# Mutating a minibinder against a bacterial DUF433 protein

The target was a bacterial DUF433 domain-containing protein.

Target sequence: MALTTTEYKYIQLDERNIPIIAGTTMKVVELITSVKAYGWTPEELHANYPHVSLSKIYSALAYYWDHKEELDAEIQRIDQWAQQMRREAGESPLTRKLREKGYLK

Starting binder sequence: SKYTRKEAKKLGKEELDEFLELKETPSLDEELMKKAHVLGVRVLNLLAYLPAHEEEDDDDEDVEEATDELYEAAQALKAVIEEIIQ

This is the structural model for those sequences.
């Protein structure tokens, strides 16, 4: 697939205009989702994504803040897709196991 | 590729569903949940990347790579989930 460069050294766009961390299949929004969940600093991001260099992490963060509305909308779209998948699924074997372990009623 | 798209999507959807349920479950090990979150987000985004049309793009190198990454991330997620609920 063709990748389009951006003004951010390590950020490229795929054919759907999704920002990807260069040399990986990882979307910028994947890192941002972790920042939103845990408030991780760049160093904490690197500790949890050791295959992504700090230079790439900082570039992804810079890209995100300059494109925040667009990427927040993408995160919301993916979350809606995940919720639809859950509504279509029945009770999982995990629910039964959590109940057996006392985490659920 | 090492895995079929059907196998990878099946495992990915199963483990993602379990991960999303764990996110709603209180009092789980925080450090293990952080590991699960990294893998769950990876699985979610790989599932959203793969084409809906199973017959198309079978020879696409990027699709084959994403398929293998999905299966491997889903296997890793399964292992972390099992550790959380032991």
């Amino acid at each position: 697939m063709a990748l389009t460069t951006t003004e951010y050294k390590y950020i490229q766009l795929d054919e759907r205009n999704i920002p990807i961390i260069a040399g990986t299949t990882m979307k910028v929004v994947e890192l941002i989702t972790s920042v939103k969940a845990y408030g991780w600093t760049p160093e904490e991001l690197h500790a949890n994504y050791p295959h992504v260099s700090l230079s790439k992490i900082y570039s992804a963060l810079a890209y995100y803040w300059d494109h925040k509305e667009e990427l927040d909308a993408e995160i919301q779209r993916i979350d809606q897709w995940a919720q639809q998948m859950r509504r279509e699924a029945g009770e999982s074997p995990l629910t039964r196991k959590l109940r057996e372990k006392g985490y659920l009623k | 590729s090492k895995y079929t798209r059907k196998e990878a999507k099946k495992l990915g959807k199963e483990e993602l569903d379990e991960f999303l349920e764990l996110k709603e479950t209180p009092s789980l090990d925080e450090e293990l949940m952080k590991k699960a979150h990294v893998l769950g987000v990876r699985v979610l985004n790989l599932l959203a990347y793969l084409p809906a049309h199973e017959e198309e793009d079978d020879d696409d190198e990027d699709v084959e790579e994403a398929t293998d990454e999905l299966y491997e991330a889903a296997q890793a997620l399964k292992a972390v989930i099992e550790e959380i609920i032991q």

All structures and binding effects described here were predicted by computer, and none was measured in an experiment.

## D to N at position 17, A to I at position 48

The predicted interaction with the target benefited greatly from this pair of mutations. In the binder's second helix, A48 had only grazed target R16 and K27, whereas I48 packed against target I78 and W81. In the first helix, D17 had skimmed the target, and N17 settled against target M85.

A larger hydrophobic side chain covering a nonpolar patch was a plausible explanation, although neither mutation was tested alone. Both were carried forward.

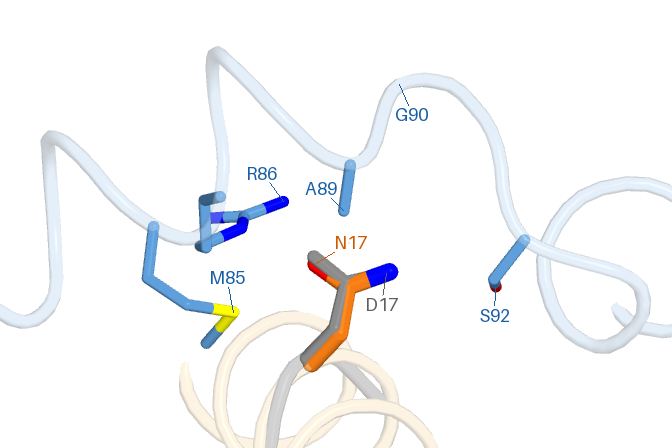
D to N at position 17, with the old side chain in gray, the new one in orange, and target M85, R86, A89, G90 and S92 in blue. Throughout, dashed lines are the polar contacts of just the one model drawn; the description keeps to bonds found in a majority of the models.

## R to N at position 42, E to L at position 69

With these mutations, the complex was expected to form far less readily than with the best design so far. Binder R42, in the second helix, had made a salt bridge with target E30. Both it and binder E69, in the third helix, had hydrogen-bonded to target T25.

The mutant could not be placed reliably on the target, so its contacts were unknown. Asparagine lacks arginine's reach and charge, and leucine's side chain cannot hydrogen-bond, so the pair probably dismantled a polar anchor. Both were dropped.

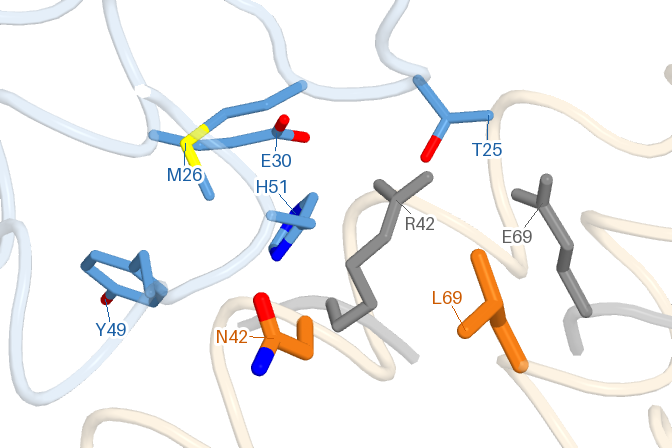
R to N at position 42 and E to L at position 69, with target T25, M26, E30, Y49 and H51.

## S to G at position 27, A to Y at position 66

This pair likely made a tighter binder than the best design so far, according to the prediction. A66, in the binder's third helix, had lacked a steady partner, but Y66 reached target M1 and T25. Binder E65 also came to rest on target T25, while binder V41 lost contact with target T33.

Loop position 27 only brushed target Y103 before and after, which made the aromatic ring the likelier contributor without proving it. Both mutations were kept.

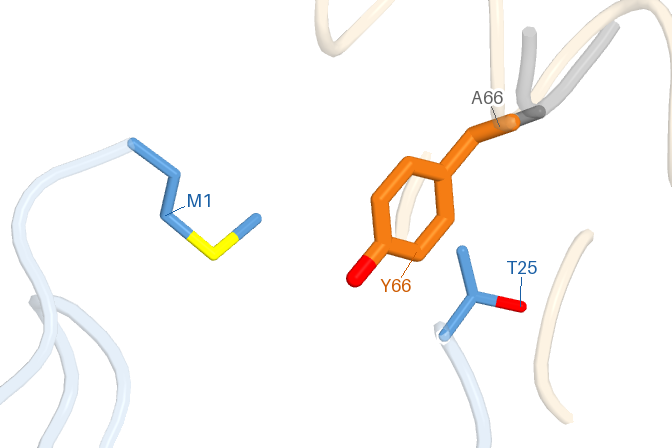
A to Y at position 66, with target M1 and T25.

## E to R at position 65, Y to F at position 66

Computed affinity was maintained after these third-helix mutations. Binder F66 covered target M1 and T25 as tyrosine had, suggesting that the hydroxyl was dispensable. Binder R65 stayed against target T25 and added a hydrogen bond to the backbone of target G23, while binder E56 came near the like-charged target E15. Neither mutation was adopted.

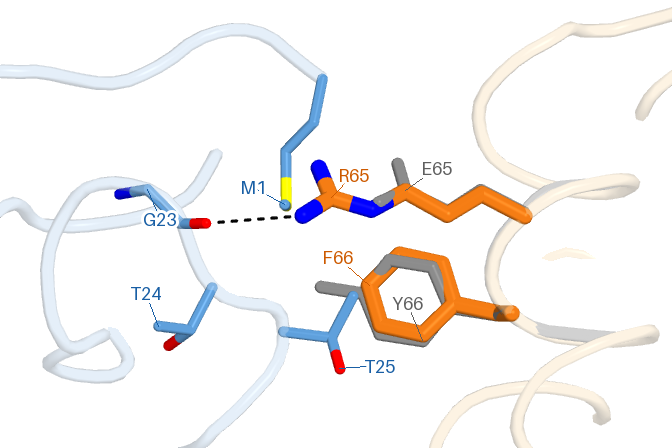
E to R at position 65 and Y to F at position 66, with target M1, G23, T24 and T25.

## L to A at position 20, A to S at position 52

In this mutant, the binder's modelled hold on the target was essentially unchanged. L20, in the binder's first helix, had leaned on target A82 and R86, and the smaller alanine retained only R86. In the second helix, serine gave up the faint contact of binder A52 with target R16. Neither lost contact appeared essential, and the best design so far stood.

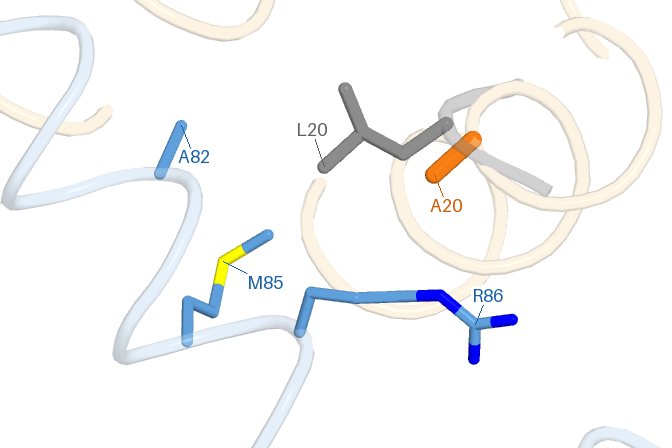
L to A at position 20, with target A82, M85 and R86.

## E to K at position 21, N to D at position 45

The predicted interaction suffered in this double mutant. Binder E21, in the first helix, had hydrogen-bonded to target S92 and T95. Lysine kept the packing against target T95 and L98 but lost those bonds and brought a positive charge near target R86.

In the second helix, binder D45 replaced a hydrogen bond to target K27 with a salt bridge, but sat beside the negative target E30. Repulsion at either site could have caused the decline, and both mutations were discarded.

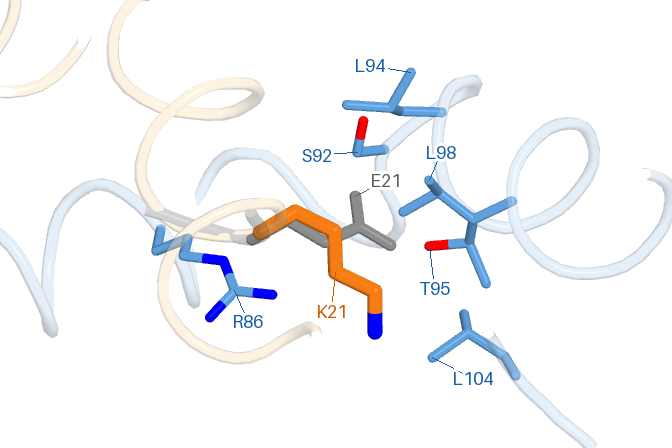
E to K at position 21, with target residues including R86, S92, T95 and L98.

## E to N at position 65

After E to N at position 65, the complex was expected to form about as readily as before. The glutamate had rested on target T25, which the shorter asparagine scarcely reached. That third-helix contact seemed to contribute little, and the binder retained E65.

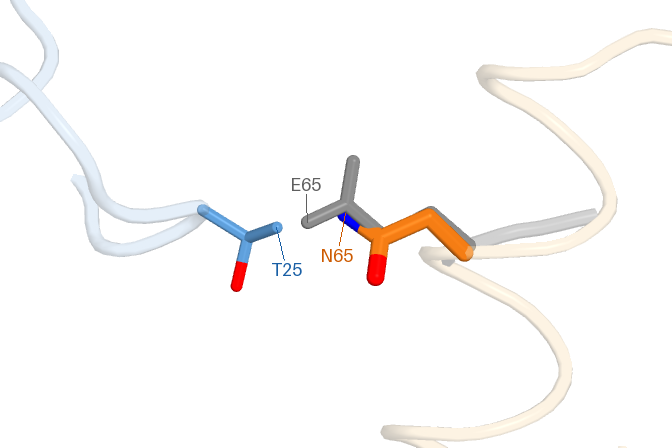
E to N at position 65, with target T25.

## E to F at position 21, E to L at position 65

These mutations were predicted to make the binder neither tighter nor looser than the best design so far. Binder L65 lay against target T25 much as glutamate had. Binder F21 lost the hydrogen bonds to target S92 and T95 and only skimmed the surface.

Those bonds therefore looked dispensable, hinting that charge or the mutation at position 45 had hurt the earlier K21 mutant. Neither mutation was kept.

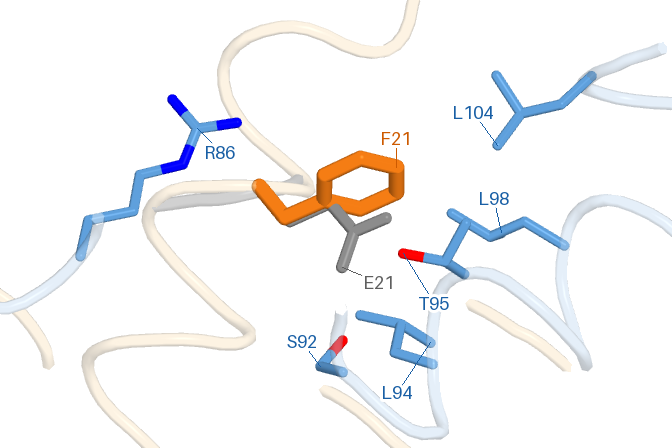
E to F at position 21, with target residues including R86, S92 and T95.

## I to L at position 85

With I to L at position 85, predicted affinity held steady. At the end of the binder's third helix, both side chains nestled against target L94 and K97, as suited their similar size and hydrophobicity. A backbone hydrogen bond to target K101 shifted from binder Q86 to L85. The best design so far kept its isoleucine.

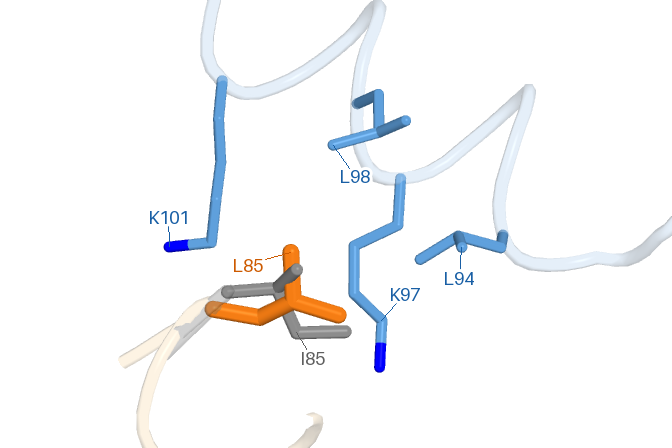
I to L at position 85, with target L94, K97, L98 and K101.

## P to E at position 51

In the mutant with P to E at position 51, the binder's computed hold was stronger. Proline had made no lasting contact, whereas glutamate packed against target W81. Elsewhere in the second helix, binder H37 exchanged its contacts with target S34 for one with target A37.

Proline lacks the backbone amide hydrogen that helices rely on, so replacing it may have steadied the helix as well as covering more of the tryptophan. The mutation joined the best design so far.

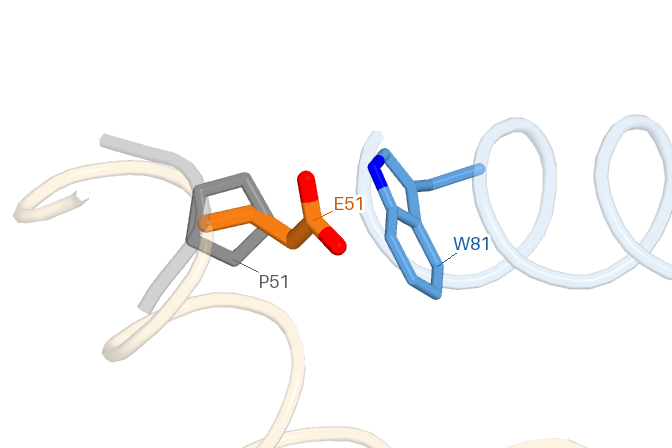
P to E at position 51, with target W81.

## H to F at position 37

The modelled interaction was largely unaffected by H to F at position 37. In the second helix, phenylalanine kept histidine's contacts with target T33, A37 and Y38 and added target S34. The site seemed to accept either flat ring, and histidine stayed.

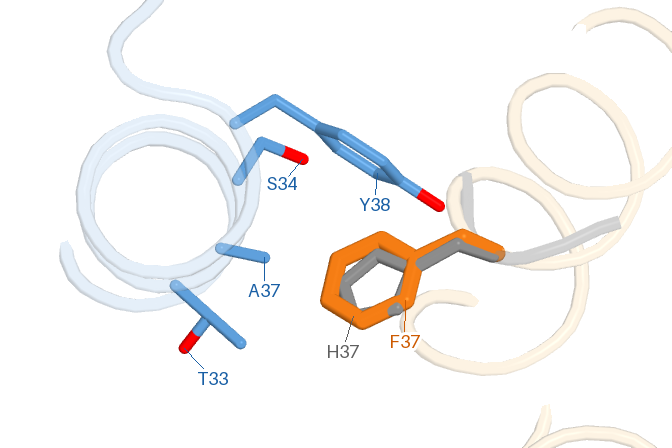
H to F at position 37, with target T33, S34, A37 and Y38.

## E to P at position 24, L to F at position 46

With this pair, the complex was predicted to form far less readily. Binder E24 had made a salt bridge with target R86, and binder L46, in the second helix, had grazed target T25. Neither replacement found a steady partner. Binder L20 also came away from target A82 and R86, although binder I85 gained target L98 and Y103.

Proline may have distorted the end of the first helix besides removing the charge, or the bulky phenylalanine may have shifted the helices. The effects could not be separated, and both mutations were rejected.

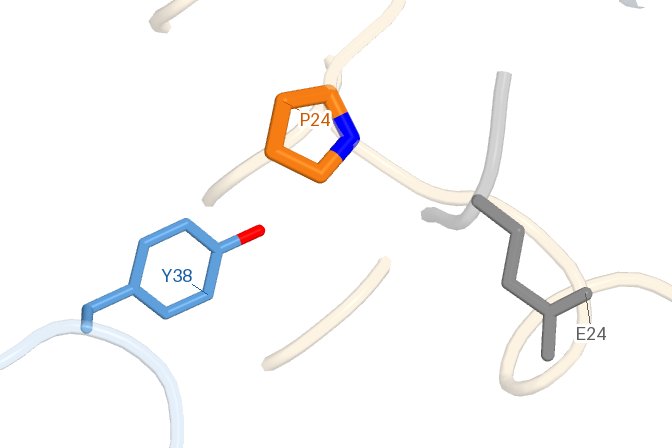
E to P at position 24, with the old binder laid onto the new pose and target Y38 drawn.

## L to D at position 22, I to V at position 81

These mutations gave a looser predicted binder than the best design so far. L22, in the binder's first helix, had sat against target L94 and L98. Aspartate held neither, and neighboring binder E21 lost packing too. In the third helix, valine gave up only a slight touch on target L94.

A charge facing two leucines was the more probable culprit, though it was not tested alone. Neither mutation went forward.

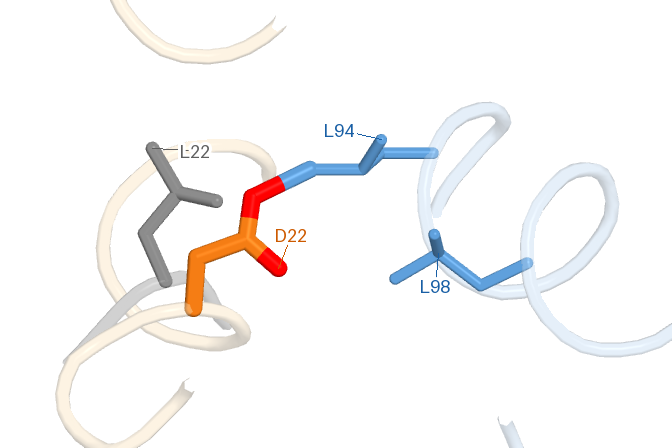
L to D at position 22, with target L94 and L98.

## E to V at position 21, I to V at position 85

Computed affinity stayed about level with the two valines. Binder V21 made only glancing contacts, again suggesting that the hydrogen bonds to target S92 and T95 were optional. Binder V85 lost target K97 but kept target L94 and the backbone bond to target K101. The best design so far was left as it was.

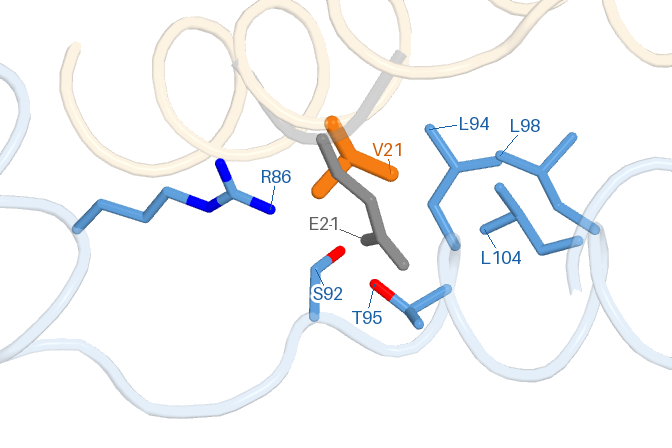
E to V at position 21, with target residues including S92, L94, T95 and L98.

## E to R at position 18

With E to R at position 18, the binder's predicted grip was about the same. Both residues reached from the first helix to target L94, presumably using their hydrocarbon stems, which would explain why reversing the charge mattered little. The mutation was not retained.

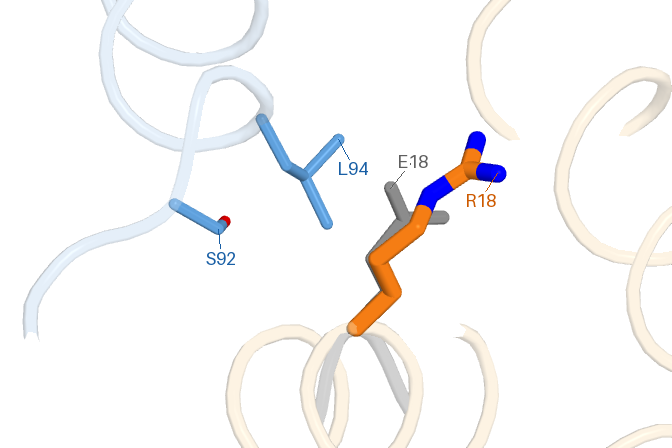
E to R at position 18, with target S92 and L94.

## M to H at position 33, Y to T at position 66

The computed interaction suffered with this pair. In the second helix, binder H33 gained a hydrogen bond to target Y38, which methionine had hardly touched. Binder T66, however, lost tyrosine's packing on target M1 and T25, and binder E21 and L22 slipped off target L98.

The result fitted a preference for a large ring at position 66, as alanine and phenylalanine had suggested, although H33 could have shared the blame. Both mutations were dropped.

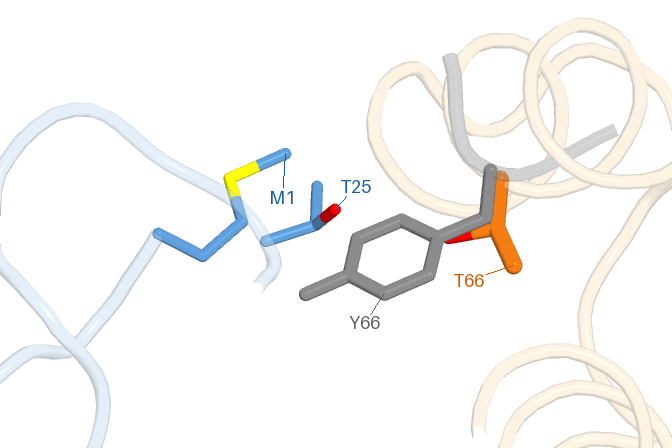
Y to T at position 66, with target M1 and T25.

## The final design and what the predictions favored

The best design overall ranked far above the start in predicted binding. It carried D to N at position 17, S to G at position 27, A to I at position 48, P to E at position 51 and A to Y at position 66.

Final binder sequence: SKYTRKEAKKLGKEELNEFLELKETPGLDEELMKKAHVLGVRVLNLLIYLEAHEEEDDDDEDVEEYTDELYEAAQALKAVIEEIIQ

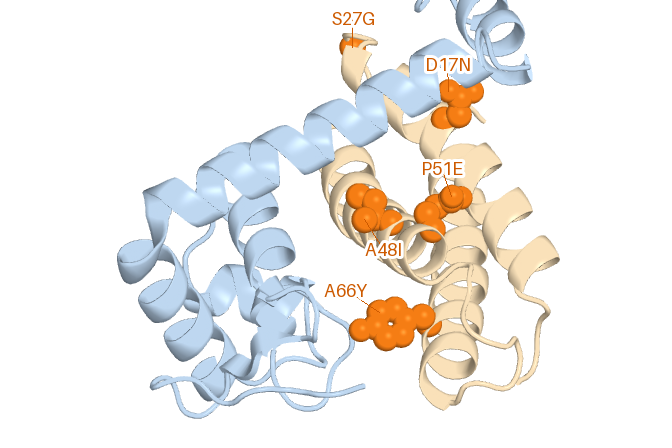
The final complex, with the target in pale blue, the binder in pale orange and side chains that differ from the start as orange spheres.

The predictions favored hydrophobic side chains on the target's nonpolar patches: binder L44, L47 and I48 around target I78 and W81, and binder L22 and an aliphatic residue at position 85 around target L94. They also favored an aromatic ring at position 66, over target M1 and T25, and glutamate over proline at position 51, the only gain traced to a single mutation.

The preferred polar contacts joined binder R42, N45 and E69 to the target's T25, K27 and E30 region, and binder E24 to target R86, though all were probed in double mutants. Binder positions 18, 20, 37 and 65 tolerated the substitutions tried, and position 21 accepted uncharged ones. The lower-ranked mutants argued against removing binder R42 and E69 together, putting proline in an interface helix, facing the target's leucines with aspartate, or placing like charges beside target R86 and E30.